# Design review: a nanobody against an EthD domain protein

The nanobody covered a mostly helical surface, with adjoining strand and loop residues, on an EthD domain-containing protein from Pleosporales. This surface mixed aromatic and aliphatic side chains with polar and acidic ones. Every structure and binding outcome described here was computed rather than measured.

Target sequence: MLPLFTVLIFGFRAANITHAEYKDHYDNVHVPLAKSIAGSAWPISHTRHYYGGNASLAAISAPMEWDSMAVLTFKDETHAFKFNYILGLPEAAARIHGDEKHFMAEGSPKMVVIGTDTSITKA

Starting nanobody: QVQLQESGGGLVQPGGSLRLSCAASGSLLSFLFPGWYRQPPGKQREWVATILLRGTILYADSVKGRFAISRDNAKNTVYLQMNDLKPEDTAVYYCNADSFFRGSWGQGTQVTVSS

Predicted structure:
């Protein structure tokens, strides 16, 4: 069995919005929009980790430039390709990129394609 | 930044063949999913063919058995061999240098299949 296919998405919040506003828009507007466009091509999971909104946790953490890191897990490379191609078609991309302007900084998001280059050590 | 140049389109009769080329320039070695797309008159752009990272090739059902995608890494070029062309294949054809839904599109090359 081939390992799951992983893509990371690093997000950078727009100027003059709070971390709470960023998370709220991403969770409640952007992700539902992307999911509606992707249909059956939606990843197995779309997990978003938000950084910087909890001052106590930020104070004990290494400083990072990103405000969110999403882990997208796909069944295989074909599943990831279909997601990529559907969201990349001109009309879909225009809707996605248009919504990003409401909550993401210019140059955001940044993608890292991990693929199957994943190792797991369990307890 | 990757820049793309599609070529090889033209007017052809039904049953004919054309070979499209997509040359990439710039810092260029990575088409993530080298692929061809097309936009028929009055319709939205649709996917045609792609090469996955491990070399598996996928085709849209409407072109299977008639079209063949390939690449030449030394020339940084992706090709689409189109055989047994039908009027339904009339479209502007685009290649895409994809950085996971951040890909760039060229101007495209017109393919017209008409008797």
């Amino acid at each position: 069995m081939l390992p799951l296919f992983t893509v990371l998405i690093f997000g950078f919040r727009a100027a003059n919005i709070t971390h709470a506003e960023y998370k709220d828009h991403y969770d409640n507007v952007h992700v539902p929009l992307a999911k509606s466009i992707a249909g059956s091509a939606w990843p197995i999971s779309h997990t978003r980790h938000y950084y910087g909104g909890n001052a106590s946790l930020a104070a004990i953490s290494a400083p990072m430039e990103w405000d969110s890191m999403a882990v997208l897990t796909f069944k295989d490379e074909t599943h990831a390709f279909k997601f990529n191609y559907i969201l990349g078609l001109p009309e879909a991309a225009a809707r996605i990129h248009g919504d990003e302007k409401h909550f993401m900084a210019e140059g955001s998001p940044k993608m890292v394609v991990i693929g199957t280059d994943t190792s797991i050590t369990k307890a | 930044q990757v820049q793309l140049q599609e070529s090889g389109g033209g007017l052809v009769q039904p049953g004919g063949s054309l070979r499209l080329s997509c040359a990439a320039s710039g810092s260029l070695l990575s088409f993530l999913f080298p692929g061809w797309y097309r936009q028929p008159p009055g319709k939205q752009r649709e996917w045609v063919a792609t090469i996955l990272l491990r070399g598996t090739i996928l085709y849209a059902d409407s072109v299977k058995g008639r079209f063949a995608i390939s690449r030449d890494n030394a020339k940084n070029t992706v090709y689409l061999q189109m055989n047994d062309l039908k009027p339904e294949d009339t479209a502007v054809y685009y290649c895409n240098a994809d950085s996971f839904f951040r890909g760039s599109w060229g101007q495209g090359t017109q393919v017209t299949v008409s008797s």

Residues are numbered sequentially along each chain, without an antibody numbering scheme. At the start, the binder's CDR1 and CDR2 lay around target Glu77 and Phe81, its framework reached target Tyr85 through Glu91, and its CDR3 met target residues including Phe83, Asn84 and Met111. Each step applied one or more swaps to the running best, initially this starting nanobody.

## 1. T50Y

Predicted binding with T50Y worsened sharply. Thr50, in the binder's CDR2, had rested against target Phe81. The tyrosine variant could not be placed reliably on the target, so crowding by the larger ring was only a possible explanation. The starting design remained the running best.

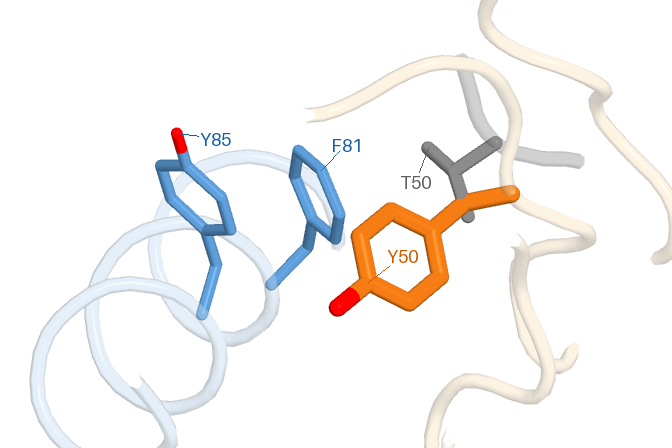
T50Y beside target Phe81 and Tyr85, with the old side chain in gray, the new one in orange and target residues in blue. Dashes in these pictures mark polar contacts in a single prediction; some don't hold up in repeat predictions, and the text doesn't count them.

## 2. R54S

R54S improved predicted binding and was carried forward. Arg54 in CDR2 had hydrogen-bonded to target Thr116, whereas serine bonded to target Glu77 through both backbone and side chain. A short hydroxyl donor probably suited this nearby acidic residue. Elsewhere, binder Phe101 gained a backbone hydrogen bond to target His97 and binder Trp105 met target Pro90, while binder Leu53 left target Phe5.

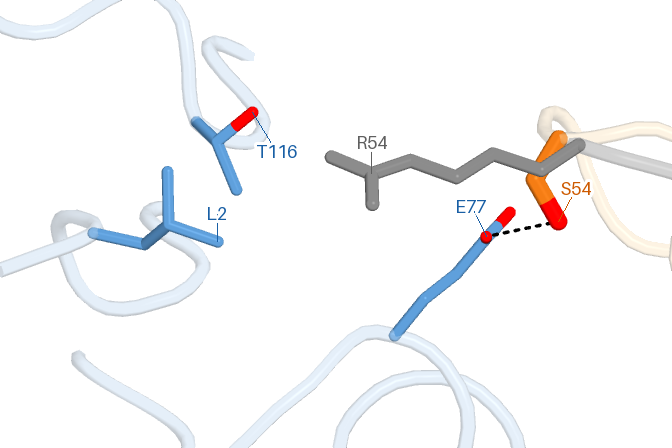
R54S with target Leu2, Glu77 and Thr116.

## 3. L53S

In terms of computed binding, L53S was a setback from the running best. Serine kept this CDR2 position's backbone hydrogen bond to target Glu77 and added a side-chain bond, while binder Phe33 gained contact with target Ala80. These gains did not explain the decline. Leucine was retained.

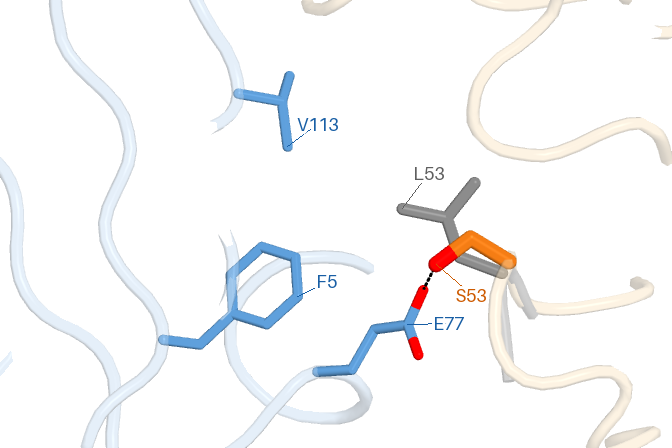
L53S with target Phe5, Glu77 and Val113.

## 4. S99K and F101L

According to the model, S99K with F101L likely enhanced binding greatly, and both CDR3 swaps joined the running best. Binder Ser99 had made no steady contact, and lysine only grazed target Met111. Binder Leu101 preserved the phenylalanine's contacts with target Phe83, Asn84, Leu87 and Met111, along with its backbone hydrogen bonds to Asn84 and His97.

Binder Phe100 gained contact with target Phe74, while binder Trp105 left target Pro90. The loop may have settled better into the hydrophobic patch, but neither swap could be credited alone.

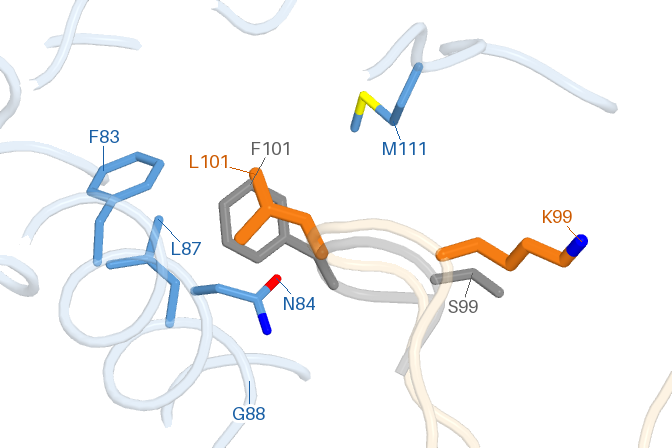
S99K and F101L with target Phe83, Asn84, Leu87, Gly88 and Met111.

## 5. F33V

Modelled binding with F33V worsened. The CDR1 phenylalanine had spanned target Glu77, Phe81 and Asn84, while valine reached only Phe81. It was probably too short to lie along successive helical turns. New contacts from binder Phe100 to target Val113 and binder Arg102 to target Met111 did not compensate, and the swap was dropped.

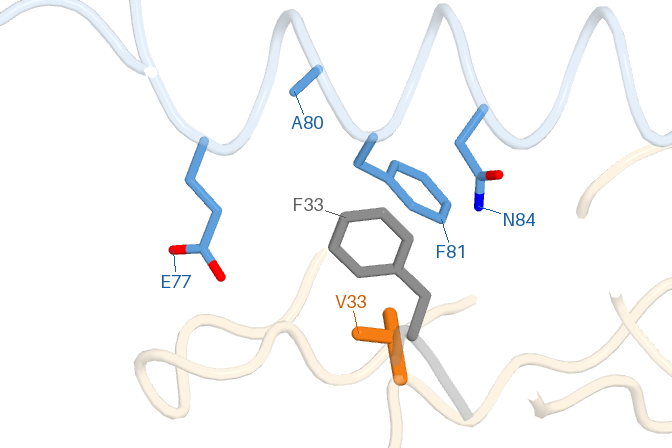
F33V with target Glu77, Ala80, Phe81 and Asn84.

## 6. F100Y

F100Y greatly weakened predicted binding and was discarded. Binder Phe100 had nestled among target Val7, Phe74, Phe83, Asn84 and Met111, of which tyrosine retained only Met111. Binder Leu101 also lost its backbone bond to target Asn84, and binder Tyr37 left target Leu89. The largely nonpolar pocket probably had neither room nor a partner for the added hydroxyl, forcing the binder to shift.

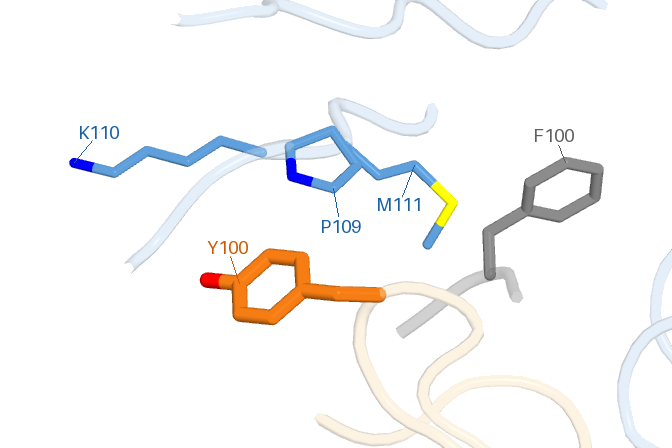
F100Y, with the old binder laid onto the new pose, near target Pro109, Lys110 and Met111.

## 7. R102Q

For predicted binding, R102Q was a loss relative to the running best. Binder Arg102 had formed a salt bridge with target Glu100, hydrogen-bonded to target His97 and leaned on target Pro109. Glutamine replaced these with a hydrogen bond to the Pro109 backbone. Losing both charge and reach probably caused the decline, and arginine stayed.

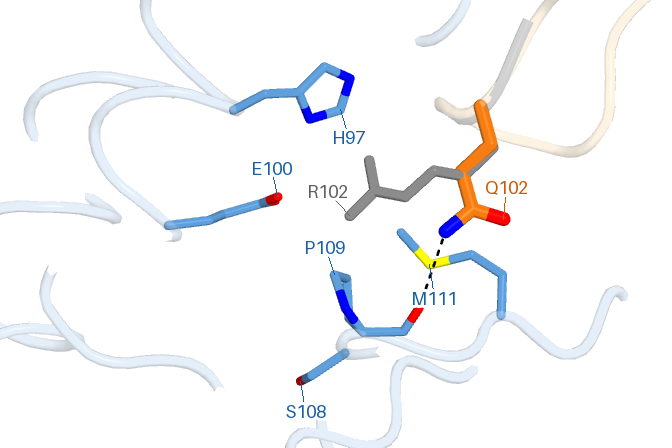
R102Q with target His97, Glu100, Ser108, Pro109 and Met111.

## 8. L53S and K99A

The model suggested that L53S with K99A likely diminished binding severely, and neither was kept. Binder Ser53 again added a hydrogen bond to target Glu77, binder Ala99 grazed target Met111 as lysine had, and binder Leu32 gained contact with target Val113. The contacts offered no clear cause. L53S alone had cost less, hinting at a role for the lysine, although that comparison involved an earlier running best.

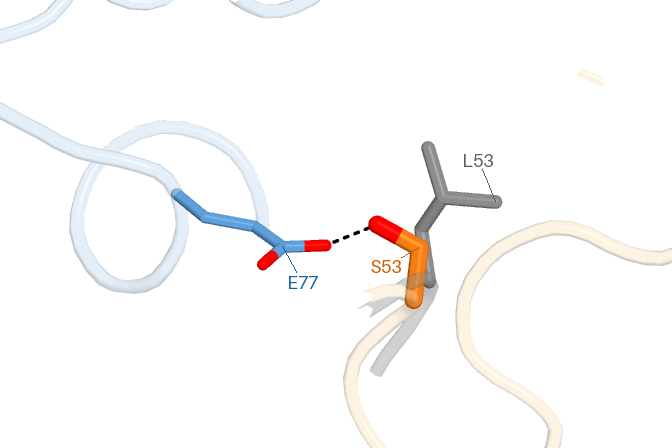
L53S beside target Glu77.

## 9. T50F

Computed binding with T50F worsened greatly, so threonine stayed. The new ring still touched target Phe81, but binder Phe100 lost contact with target Met111. Together with T50Y, this suggested that the space beside target Phe81 suited a small side chain better than an aromatic one, with or without a hydroxyl.

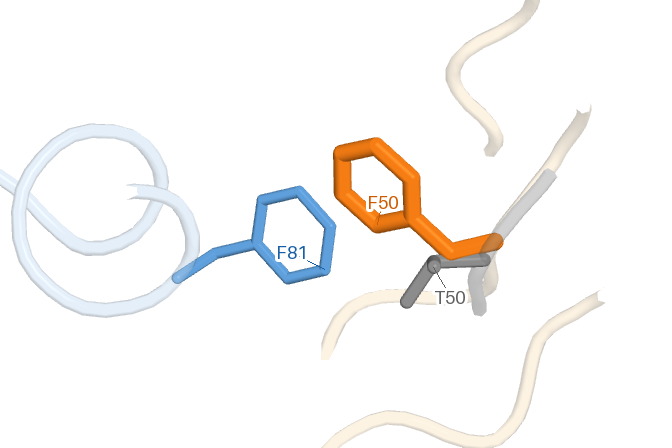
T50F beside target Phe81.

## 10. D98R and L101I

D98R with L101I weakened predicted binding by a wide margin, and both were dropped. Binder Asp98 had hydrogen-bonded to target Asn84, whereas arginine lay against target Gly88 and bonded to its backbone. Binder Ile101 kept leucine's packing partners, but both it and binder Arg102 lost their hydrogen bonds to target His97. Binder Trp105 regained target Pro90. Isoleucine's branching near the backbone may have distorted CDR3, though this step could not separate the swaps.

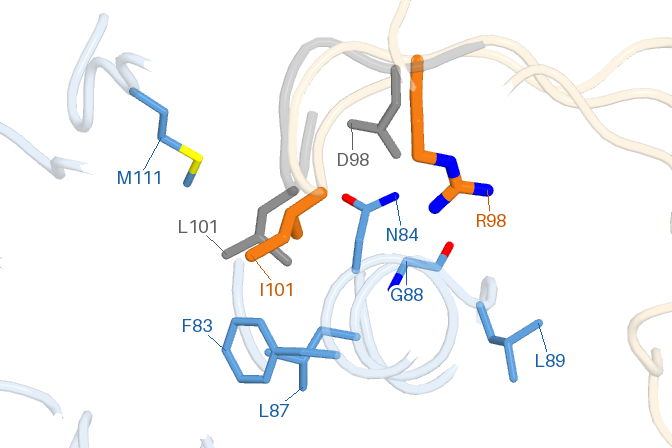
D98R and L101I with target Phe83, Asn84, Leu87, Gly88, Leu89 and Met111.

## 11. L32V and D98S

In modelled binding, L32V with D98S fell behind the running best and was not kept. Binder Leu32 had brushed target Val113, and valine made no lasting contact. Binder Ser98 only skimmed target Asn84, without aspartate's hydrogen bond. That lost bond was a plausible cause, though the CDR1 swap could have contributed. Added contacts from binder Phe100 to target Ala80 and Val113 did not offset the loss.

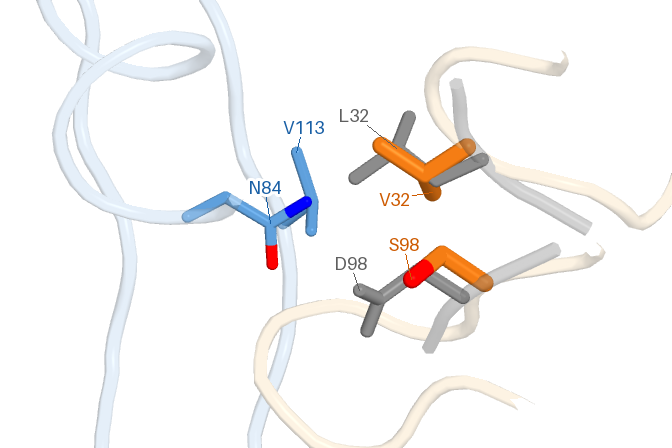
L32V and D98S with target Asn84 and Val113.

## 12. L52Y and K99Y

By the model's account, L52Y with K99Y likely reduced binding greatly, leaving the running best unchanged. Binder Tyr52 kept leucine's contacts with target Glu77 and Phe81, adding packing and a hydrogen bond to Thr78. Binder Tyr99 brushed target Asn84 instead of Met111. However, binder Tyr37 lost target Leu89, and binder Leu58 lost target Phe81. Either new ring may have disturbed the wider fit.

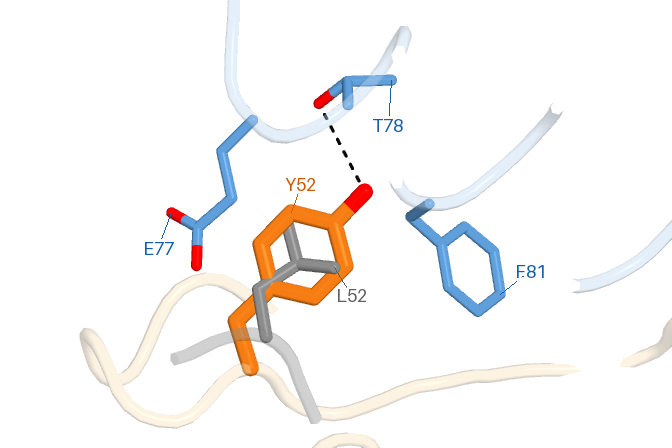
L52Y with target Glu77, Thr78 and Phe81.

## 13. F33L

Binding with F33L was predicted to worsen, and phenylalanine stayed. Leucine lost the ring's contact with target Glu77 and only lightly touched Phe81 and Asn84. Binder Phe100 also traded target Met111 for Ala80 and Val113. As with valine, hydrophobicity alone seemed insufficient where a broad, flat ring had covered the helix.

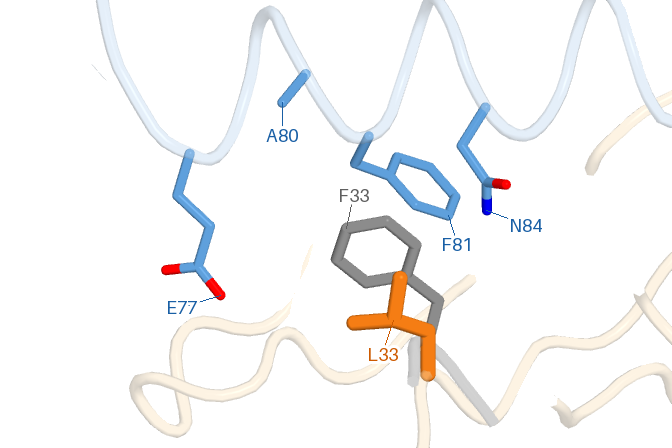
F33L with target Glu77, Ala80, Phe81 and Asn84.

## 14. D98H and L101Y

D98H with L101Y weakened computed binding, and neither was retained. Binder His98 rested on target Gly88, giving up aspartate's bond to Asn84. Binder Tyr101 preserved the backbone hydrogen bonds and the contacts with target Leu87 and Met111, but packed against His97 in place of Phe83 and Asn84. Either change could have loosened the hold around target Asn84.

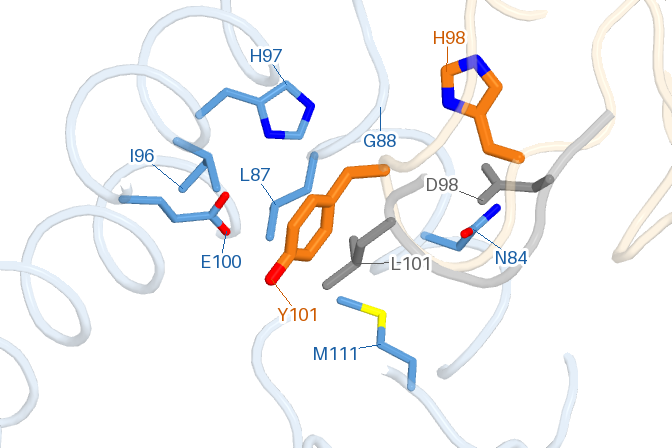
D98H and L101Y with target residues including Asn84, Leu87, Gly88, His97 and Met111.

## 15. D98R

In terms of predicted binding, D98R alone was a move backward from the running best and was discarded. Arginine touched target Gly88 and lost the hydrogen bond to target Asn84. Serine and histidine had lost it too, suggesting that aspartate's short carboxylate was well placed to accept a bond from that amide. The decline was smaller than in step 10, implying that L101I had added to the cost there.

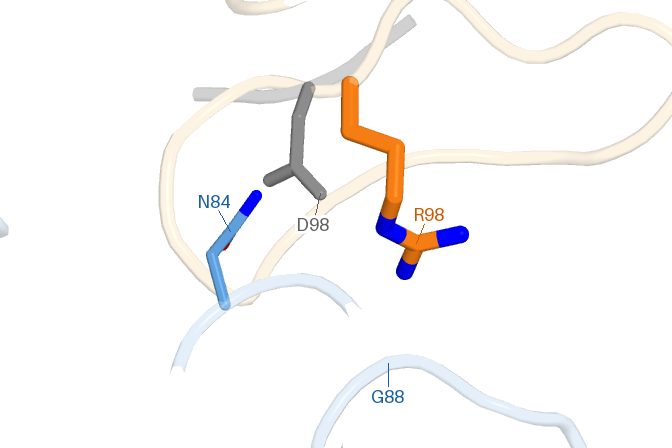
D98R with target Asn84 and Gly88.

## 16. F100H and L101M

The model indicated that F100H with L101M likely diminished binding sharply, and both were dropped. Of the extensive contacts previously made from these positions, binder His100 retained only target Met111, and binder Met101 only target Asn84, without the backbone hydrogen bonds. A polar ring and a more flexible neighbour probably fitted the hydrophobic patch poorly, though their shares of the loss were unknown.

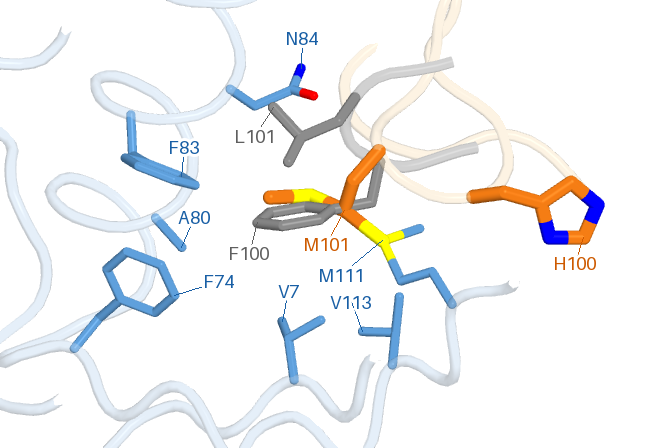
F100H and L101M with target residues including Val7, Phe74, Phe83, Asn84 and Met111.

## 17. L101R

Expected binding with L101R worsened greatly, so leucine stayed. Arginine formed a salt bridge with target Glu100 and still touched Met111, but lost the packing against target Phe83, Asn84 and Leu87 and the backbone hydrogen bonds. Binder Arg102 also left target Pro109. The new charge pair apparently could not repay the loss of leucine's nonpolar fit.

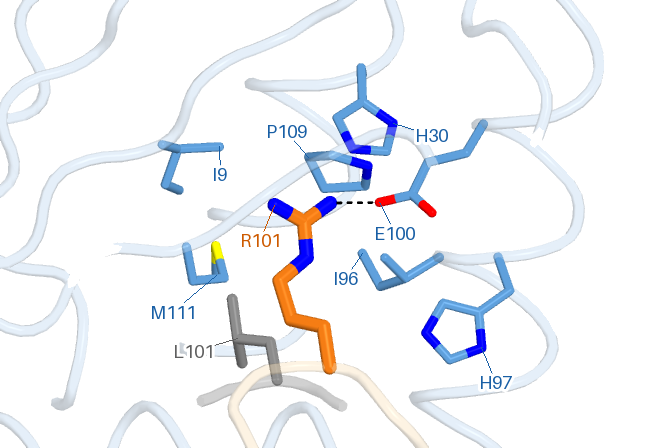
L101R with target residues including Ile96, His97, Glu100, Pro109 and Met111.

## 18. S54N and L101I

S54N with L101I severely weakened modelled binding and was not carried forward. Binder Asn54 reproduced serine's hydrogen bonds to target Glu77. Binder Ile101 kept leucine's packing partners but, as in step 10, lost the backbone bond to target His97. That recurrence supported the idea that isoleucine strained the loop, although a cost from asparagine could not be excluded.

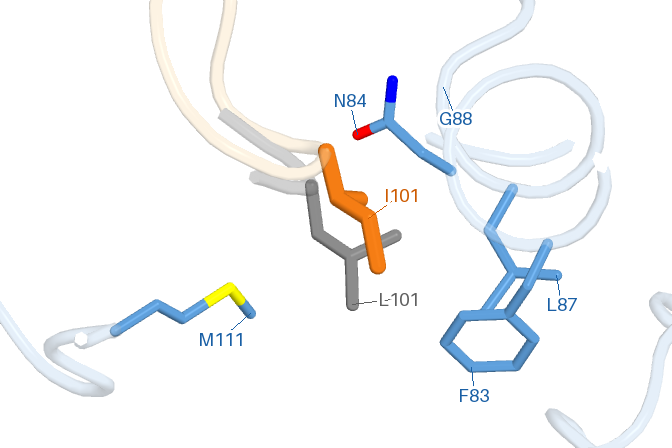
L101I with target Phe83, Asn84, Leu87, Gly88 and Met111.

## 19. F100M

For computed binding, F100M was a setback relative to the running best, and phenylalanine stayed. Methionine kept the contacts with target Val7, Phe83, Asn84 and Met111 but lost Phe74. It cost less than tyrosine had, consistent with a pocket that preferred nonpolar side chains and was filled best by a plain aromatic ring.

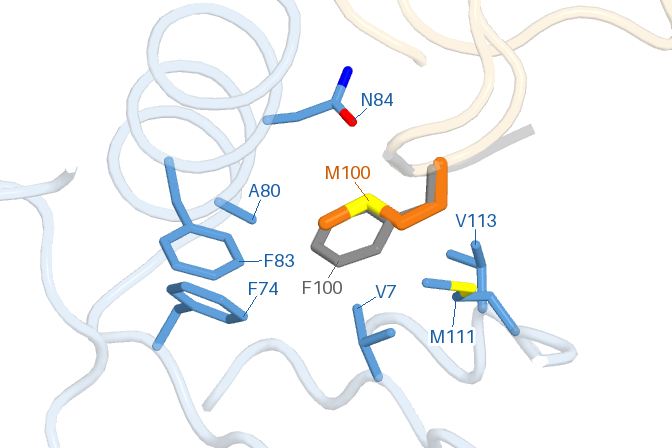
F100M with target residues including Val7, Phe74, Phe83, Asn84 and Met111.

## The overall best design

The best design emerged from step 4 and carried R54S, S99K and F101L. Its predicted binding was far better than that of the starting nanobody, and its interface was modelled with confidence.

Final nanobody: QVQLQESGGGLVQPGGSLRLSCAASGSLLSFLFPGWYRQPPGKQREWVATILLSGTILYADSVKGRFAISRDNAKNTVYLQMNDLKPEDTAVYYCNADKFLRGSWGQGTQVTVSS

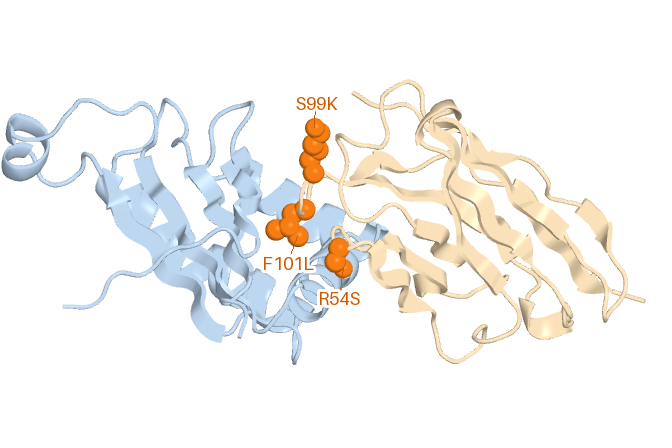
The final complex, with the target in pale blue, the binder in pale orange and the side chains that differ from the start as orange spheres.

## What this target wanted from a binder

In CDR3, the predictions favored phenylalanine at binder position 100, in the pocket lined by target Val7, Phe74, Phe83 and Met111. Beside it they favored leucine at 101, with its backbone bonded to target Asn84 and His97. Polar partners flanked this pair: binder Asp98 for target Asn84, and binder Arg102 for target His97 and Glu100. Binder Lys99 belonged to the best combination, though its own contribution was never isolated.

Around target Glu77 and Phe81, the predictions favored an aromatic ring at binder position 33, a small threonine at 50, leucine at 53 and a short hydrogen-bond donor, serine, at 54. Binder Leu52 and Leu58 completed the cover over target Phe81. The binder's framework residues Tyr37, Gln44, Arg45 and Trp47 extended the interface but were never varied.

The predictions disfavored aromatic bulk at binder position 50, smaller aliphatic residues at 33, polar rings at 100, arginine and probably isoleucine at 101, and the loss of aspartate at 98 or arginine at 102. An added hydrogen bond or salt bridge was no guarantee of better predicted binding, especially when the central hydrophobic packing was lost along the way.